The target is a selenoprotein W-related protein from Pseudomonadota. Its binding site combines hydrophobic strand residues, the loops around them and a helix bearing charged side chains.

Target sequence: MKPWHHGLPETKQFVVFPPLGQELAFKASKERIGAHLRQVFPGLEFELADTGLYEGASVMPMCGTVGGPTSRMFAPPSEFKIREIETVLEDFDFGRTGLS

Starting design, an 85-residue minibinder: SAEEMDKKIEGLMNLRLDKFQKSINNLRMLKREGAPEETIRKMADAMRLVAGYLQMLVNSFSDPKLKKKYQKRLDEKVAEFEGVL

Predicted structure:
């Protein structure tokens, strides 16, 4: 009946990486971005990073890391949840001076 | 079901391996352009965090064939990443 992942809660903690090349605008808007994410996704926690990885914003769920000290086990979210968060970020106006 | 979870994990792996490759390409470009060492170091640290997440996804597969397939793909990308550094 129940799958082997039964009983593991989905992670509620995420790291948000800015779009590469927009790090300054992202940093200037961190308070607005954090407030917006909490409004759209109540009950989720977001840590806003300073460093971009590629041209789009990206979101990484905090499920644990290879060799990490924390042993708390969380189920990964669906691909659609990750994409949903990234879509909200793609639509966000990071700043007047950095976006056209 | 285990099959449904493996399908979700596979979707995440494909999405994230593509993005990890883009990050590798960008890291390589930043190094060629002479970006500050601190910028490179911060980006590499973030990429290591992402690689750790990908390793956790691989470990979460129920199907050993899928686990092996994606472990190989992850190992290849991590090796390419480390070769940039």
């Amino acid at each position: 009946m129940k799958p082997w992942h039964h009983g593991l809660p989905e992670t509620k903690q995420f790291v948000v990486f800015p779009p590469l090349g927009q790090e300054l605008a992202f940093k200037a808007s961190k308070e607005r971005i954090g407030a917006h994410l909490r409004q759209v996704f109540p009950g989720l926690e977001f840590e806003l990073a300073d460093t971009g990885l590629y041209e789009g914003a990206s979101v990484m769920p905090m499920c644990g890391t290879v060799g990490g000290p924390t042993s708390r086990m969380f189920a990964p979210p669906s691909e659609f949840k990750i994409r949903e968060i990234e879509t909200v970020l793609e639509d966000f106006d990071f700043g007047r001076t950095g976006l056209s | 079901s285990a099959e449904e979870m493996d399908k979700k994990i596979e979707g995440l792996m494909n999405l994230r391996l593509d993005k990890f490759q883009k990050s590798i390409n960008n890291l390589r470009m930043l190094k060629r352009e002479g970006a500050p060492e601190e910028t490179i170091r911060k980006m590499a640290d973030a990429m290591r965090l992402v690689a750790g997440y990908l390793q956790m996804l691989v470990n979460s597969f129920s199907d050993p064939k899928l686990k092996k397939k994606y472990q190989k793909r992850l190992d290849e990308k991590v090796a390419e990443f480390e070769g940039v550094l």

All structures and binding outcomes here are computed, and none comes from an experiment. Each variant makes replacements in the working design, which is the best binder so far and initially the starting one.

What does A46L+G52D+Y53L do? In binder helix 2, Ala46 rests on target Phe17, Gly52 grazes target Thr65 and Val66, and Tyr53 lies against target Met60 and Pro61.

Result: Predicted binding is reduced, and no reliable pose emerges. Crowding or a poorly accommodated charge may contribute, but the replacements cannot be separated.

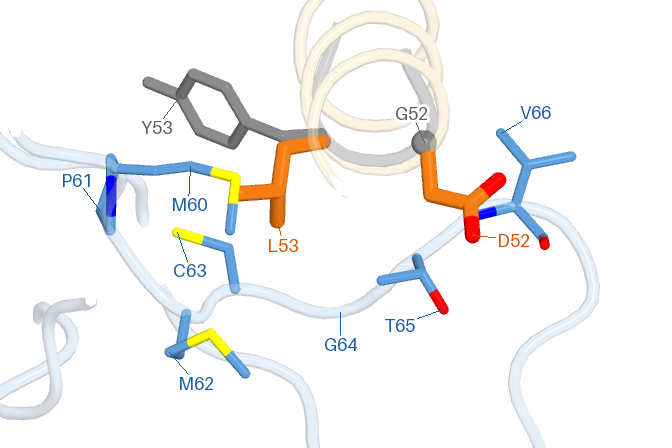
Y53L and G52D, overlaid on the earlier pose near target Met60 to Val66, with old side chains gray, new ones orange and target residues blue. These views use one predicted model apiece and draw its polar contacts as dashes; some don't hold up in repeat predictions, and the text doesn't count them.

How does K19V+N26F+L49F+S60M fare? Binder Lys19 hydrogen-bonds to target Tyr54 and forms a salt bridge with Glu86. Binder Asn26 contacts target Leu20 and the Leu53 backbone, Leu49 meets target Met60, and Ser60 skims target Trp4 and His5.

Result: Predicted binding is essentially unchanged. In a shifted pose, binder Phe49 adds target Phe17 and Val66, while binder Met60 settles on target Trp4 and His5. This packing may offset the polar bonds lost at positions 19 and 26.

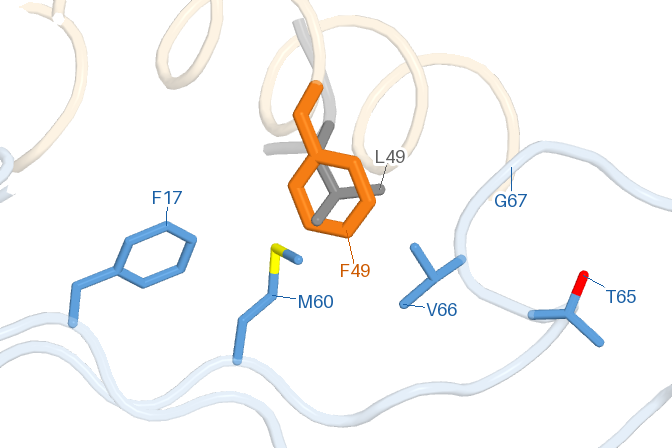
L49F beside target Phe17, Met60 and Val66.

What follows from G11R+P36A+Q55N+M56F? Of these binder residues, only Met56 has a steady partner, target Cys63.

Result: Predicted binding stays about the same. Binder Phe56 meets target His5 and Pro76 instead, perhaps an even trade, and binder Lys19 loses its salt bridge.

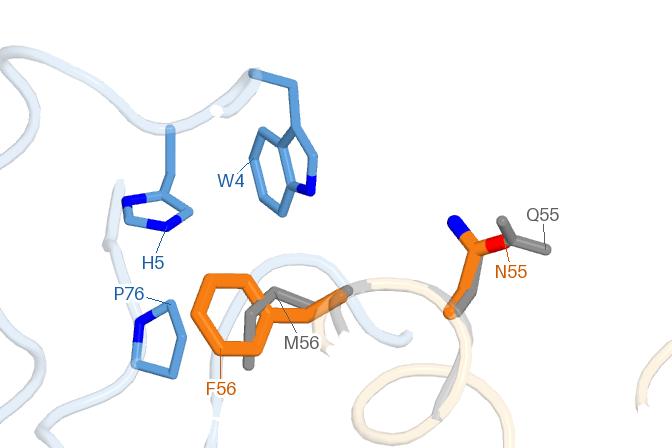
M56F and Q55N near target Trp4, His5 and Pro76, with the old binder overlaid on the new pose.

What about N26L+K42T+M56L? Binder Asn26 hydrogen-bonds to the target's Leu53 backbone, Lys42 grazes target Thr51, and Met56 touches target Cys63.

Result: Predicted binding is greatly reduced, with no dependable pose. Leucine's side chain cannot make that hydrogen bond, but neither can the phenylalanine tolerated earlier, so the cause is unclear.

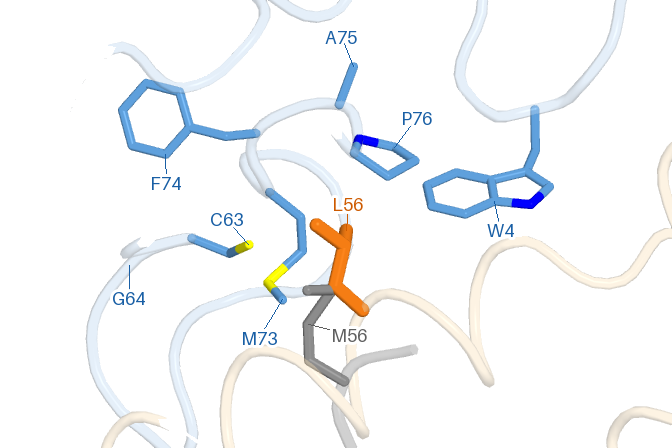
M56L near target Trp4, Cys63 and Pro76.

What happens with M5R+R16S+S23L+M43T? Binder Met5 has no steady partner, Arg16 pairs with target Glu86, Ser23 hydrogen-bonds to the target's Leu53 backbone, and Met43 covers target Thr51 and Leu53.

Result: The binder cannot be placed reliably, and predicted binding is sharply reduced. A weaker hold on the target's Leu53 loop is one possible reason.

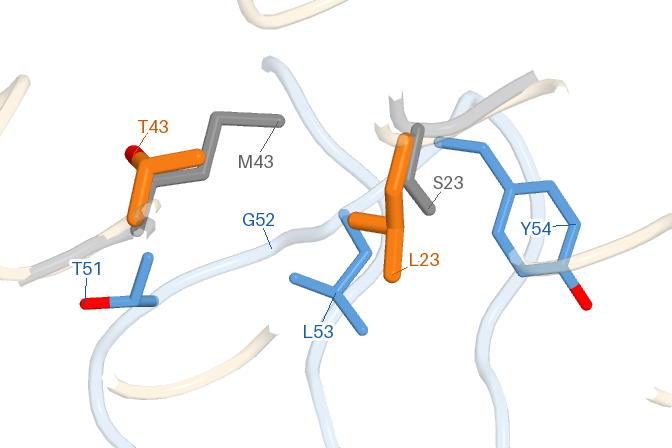
S23L and M43T, overlaid on the earlier pose beside target Thr51 to Tyr54.

How does L49Q+V50A+G52K compare? Binder Leu49 and Val50 both press against target Met60, while Gly52 skims target Thr65 and Val66.

Result: Predicted binding is greatly reduced, and the pose is uncertain. Polar glutamine and small alanine probably cover the target's hydrophobic methionine poorly, though the lysine may also interfere.

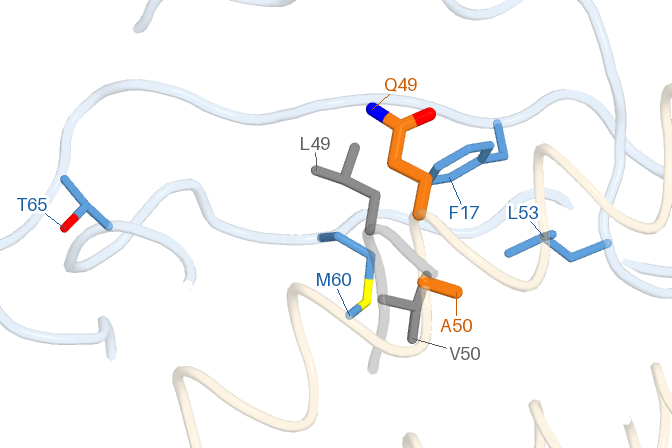
L49Q and V50A near target Phe17, Leu53 and Met60.

What does L49M+Y53I+M56F do? Binder Leu49 touches target Met60, Tyr53 touches target Met60 and Pro61, and Met56 touches target Cys63.

Result: Predicted binding is greatly improved, and this becomes the working design. Binder Met49 reaches target Val15, Phe17 and Val66, Ile53 keeps target Met60, and Phe56 spans target Trp4, Cys63 and Gly64. Binder Lys8 also gains contacts. Broader hydrophobic coverage is a likely reason, though M56F also appears in an earlier neutral variant, so the combination may matter.

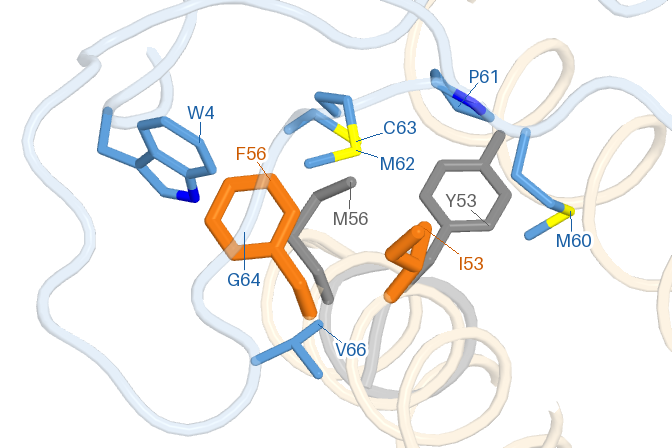
M56F and Y53I near target Trp4, Met60, Cys63 and Gly64.

What follows from N26Y+L54V+S60L? Binder Asn26 contacts target Leu20 and the Leu53 backbone, Leu54 has no steady partner, and Ser60 now rests on target Trp4.

Result: Predicted binding is strongly reduced, leaving no trustworthy pose. Bulk alone is a weak explanation, since phenylalanine at 26 and methionine at 60 are tolerated earlier.

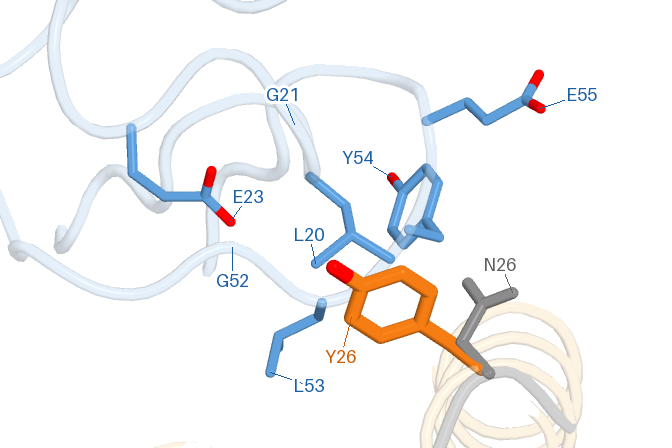
N26Y, overlaid on the earlier pose near target Leu20 and Leu53.

How does K8Q+L12A+K19Q+S62A fare? Binder Lys8 pairs with target Glu10 and, with Leu12, holds the target's Pro76 to Glu79 stretch. Binder Lys19 bonds to target Tyr54 and Glu86, and Ser62 grazes target His5.

Result: The pose shifts and predicted binding is greatly reduced. Binder Gln8 loses steady contact, Ala12 keeps only target Glu79, and Gln19 keeps only target Tyr54. Losing packing and two salt bridges together probably loosens helix 1.

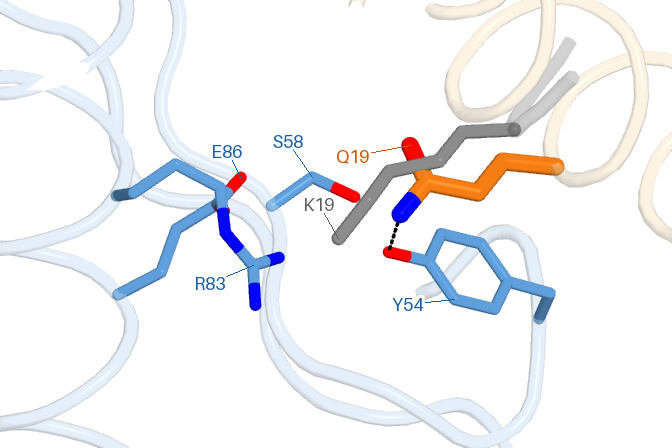
K19Q near target Tyr54, Ser58 and Glu86.

What about A2S+L12E+R16K+A46V? Binder Ala2 skims target Pro3, Leu12 meets target Pro76, Ser78 and Glu79, and Ala46 meets target Phe17. Binder Arg16 contacts the target's Met60, Glu86 and Val59 backbone.

Result: Predicted binding is sharply reduced, without a reliable pose. Repulsion between binder Glu12 and target Glu79 is a plausible contributor.

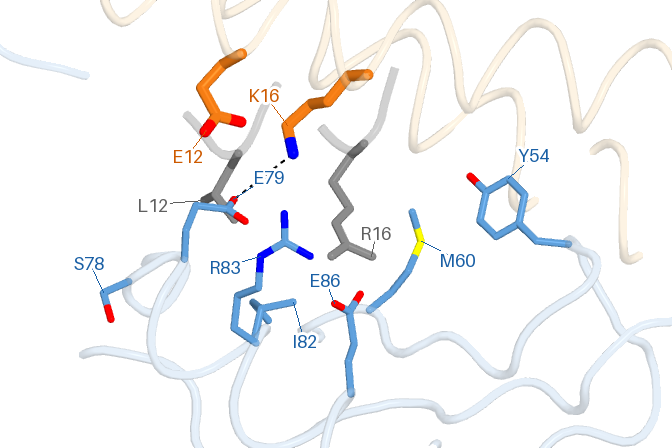
R16K and L12E near target Met60, Glu79 and Glu86.

What happens with L15Y+R16P+M43L? Binder Leu15 grazes target Glu79, Arg16 bonds to target Val59 and Glu86, and Met43 leans on target Leu53.

Result: Predicted binding is greatly reduced, although binder Tyr15 hydrogen-bonds to target Glu86 and Leu43 keeps target Leu53. Binder Pro16 touches only target Met60 and, lacking a backbone NH, may distort helix 1.

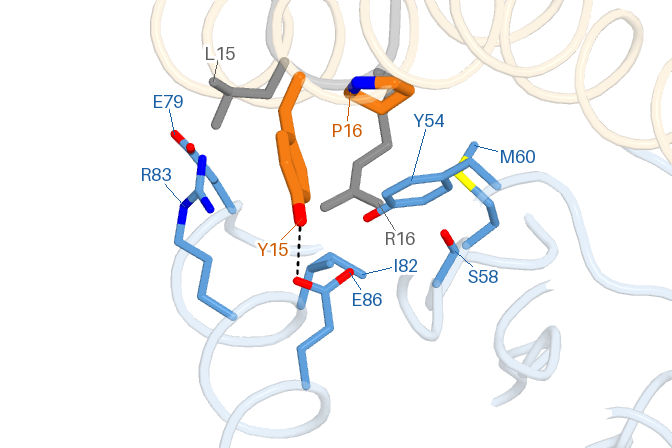
R16P and L15Y near target Met60, Arg83 and Glu86.

How does R16F+N26S+V50I+I53Y compare? Binder Arg16, Val50 and Ile53 all touch target Met60, with Arg16 also bonding to target Val59 and Glu86. Binder Asn26 contacts target Leu20 and Leu53.

Result: Predicted binding is improved, making this the working design. Binder Phe16 covers target Met60 and Pro61, Ile50 spans target Leu53 and Met60, and Tyr53 reaches target Pro61 and Cys63. Binder Ser26 keeps the backbone hydrogen bond, and Lys42 gains a salt bridge to target Asp50. Fuller burial of the hydrophobic strand may outweigh the arginine's lost bonds.

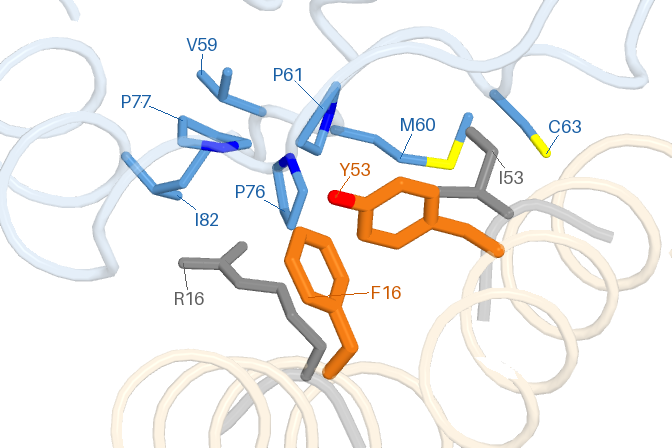
R16F and I53Y near target Met60, Pro61 and Cys63.

What does S26T+Y53E+F56M do? Binder Ser26 hydrogen-bonds to the target's Leu53 backbone, Tyr53 lies on target Pro61 and Cys63, and Phe56 shares that cysteine.

Result: Predicted binding is reduced. Binder Thr26 keeps its bond, Glu53 hydrogen-bonds to the backbone of target Cys63 and Gly64, and Met56 moves to that glycine. The new bonds may not repay removing two rings and placing a charge against hydrophobic surface.

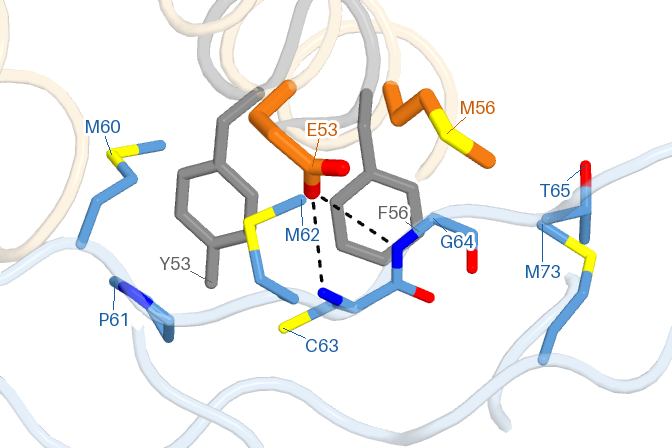
Y53E and F56M beside target Met60 to Thr65.

What follows from L30V+Y53V+L57W? Binder Leu30 and Leu57 lightly brush target Leu20 and Pro76 respectively, while Tyr53 covers target Pro61 and Cys63.

Result: Predicted binding is practically unchanged. Binder Val53 touches target Met60, and Trp57 covers target Pro61, Cys63 and Pro76, apparently standing in for the tyrosine ring.

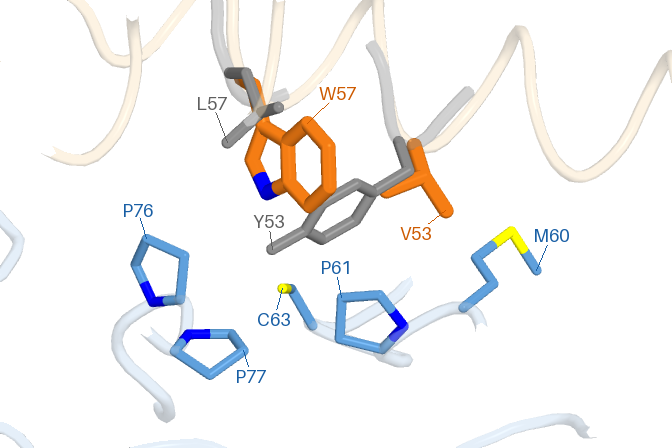
Y53V and L57W near target Met60, Pro61, Cys63 and Pro76.

How does L12Y+M43I+L57E fare? Binder Leu12 rests on target Glu79, Met43 rests on target Leu53, and Leu57 skims target Pro76.

Result: Predicted binding is greatly reduced, despite a salt bridge from binder Glu57 to target Arg72. The pose shifts, binder Tyr12 moves to target Pro61, and Ile43 makes only faint contact. The larger tyrosine may displace helix 1.

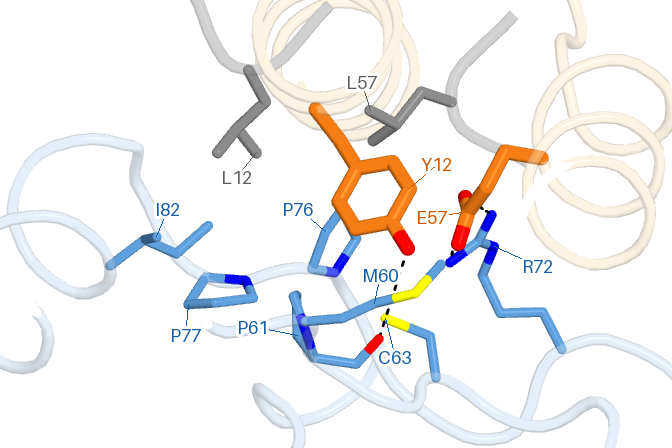
L12Y and L57E near target Pro61, Arg72 and Pro76.

What about K8L+K19L+K42W? Binder Lys8 holds target Pro76 to Ser78, Lys19 bonds to target Tyr54, Ser58 and Glu86, and Lys42 pairs with target Asp50.

Result: Predicted binding is strongly reduced. Both leucines still touch the target, while binder Trp42 only grazes target Thr51. Removing these hydrogen bonds and salt bridges all at once is the likely cost.

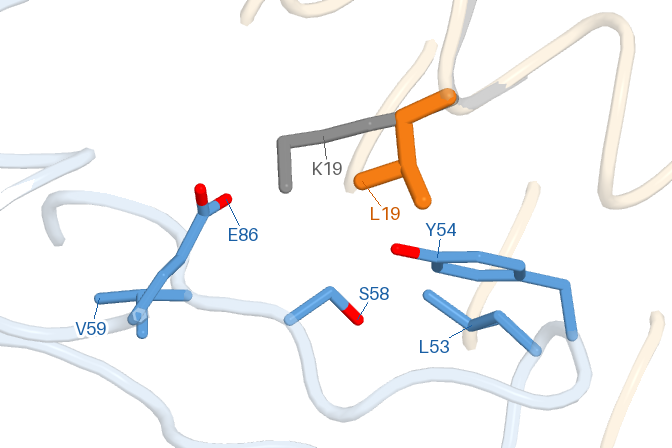
K19L near target Tyr54, Ser58 and Glu86.

What happens with K8R+L12V+L30F? Binder Lys8 hydrogen-bonds to the target's Pro76 backbone, Leu12 meets target Glu79, and Leu30 brushes target Leu20.

Result: Predicted binding is reduced, although binder Arg8 adds a salt bridge to target Glu10, Val12 adds target Ser78 and Ile82, and Phe30 settles on target Leu20. Contacts lost by binder Met5, Lys42 and Met43 may outweigh these gains.

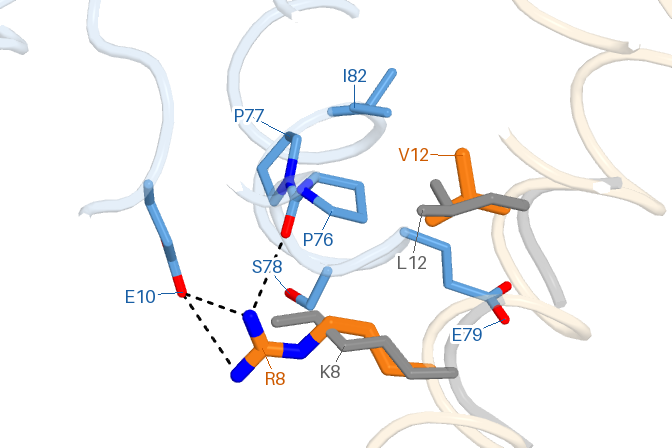
K8R and L12V near target Glu10, Ser78, Glu79 and Ile82.

How does I9V+L15M+M49F compare? Binder Ile9, Leu15 and Met49 touch target Trp4, Ile82 and Met60 respectively.

Result: Predicted binding remains about the same. Binder Val9 loses its contact, Met15 adds target Glu79 and Arg83, and Phe49 adds target Val15 and Phe17, so gains and losses may cancel.

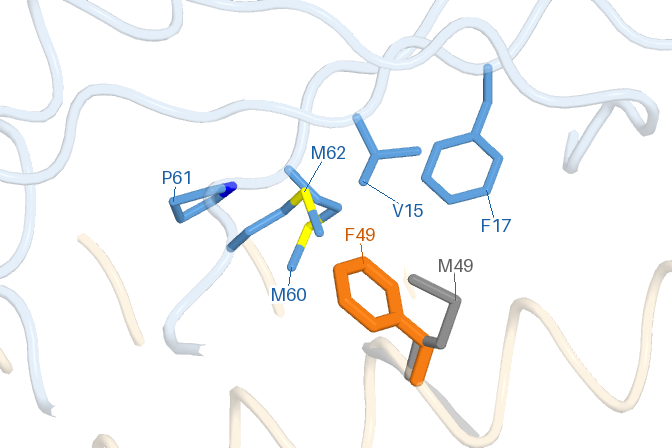
M49F near target Val15, Phe17 and Met60.

The best design overall carries R16F+N26S+L49M+V50I+M56F, with position 53 back at tyrosine. Its predicted binding is greatly improved over the start, and its interface is modelled with confidence.

Final sequence: SAEEMDKKIEGLMNLFLDKFQKSINSLRMLKREGAPEETIRKMADAMRMIAGYLQFLVNSFSDPKLKKKYQKRLDEKVAEFEGVL

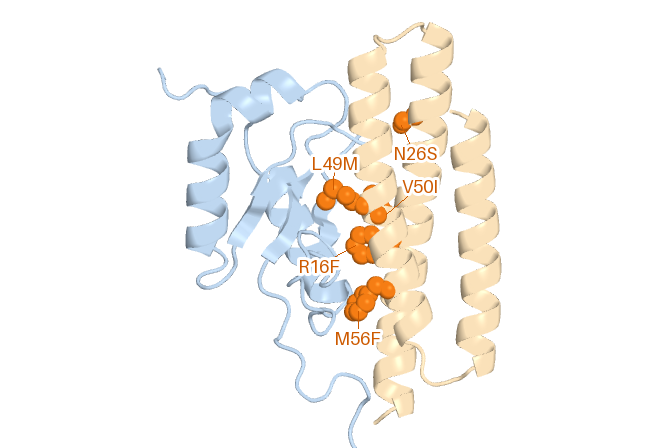
The final complex, with the target pale blue, the binder pale orange and side chains that differ from the start as orange spheres.

Because replacements come in groups, preferences at single positions are inferences. The predictions favor hydrophobic cover over target Phe17, Met60, Pro61 and Cys63. On the binder, that means phenylalanine at 16 and 56, small alanine at 46, methionine or phenylalanine at 49, isoleucine at 50, and an aromatic ring from Tyr53 or perhaps Trp57.

Around this core, they favor binder Leu12 against target Glu79, Met43 against target Leu53, and a small hydrogen-bonding residue at 26. They also favor binder lysines at 8, for the target's Pro76 loop, at 19, for target Tyr54, Ser58 and Glu86, and at 42, for target Asp50. They disfavor proline within helix 1, charge at 12, 52 or 53, smaller or more polar side chains at 49 and 50 together, and removing several interface lysines at once.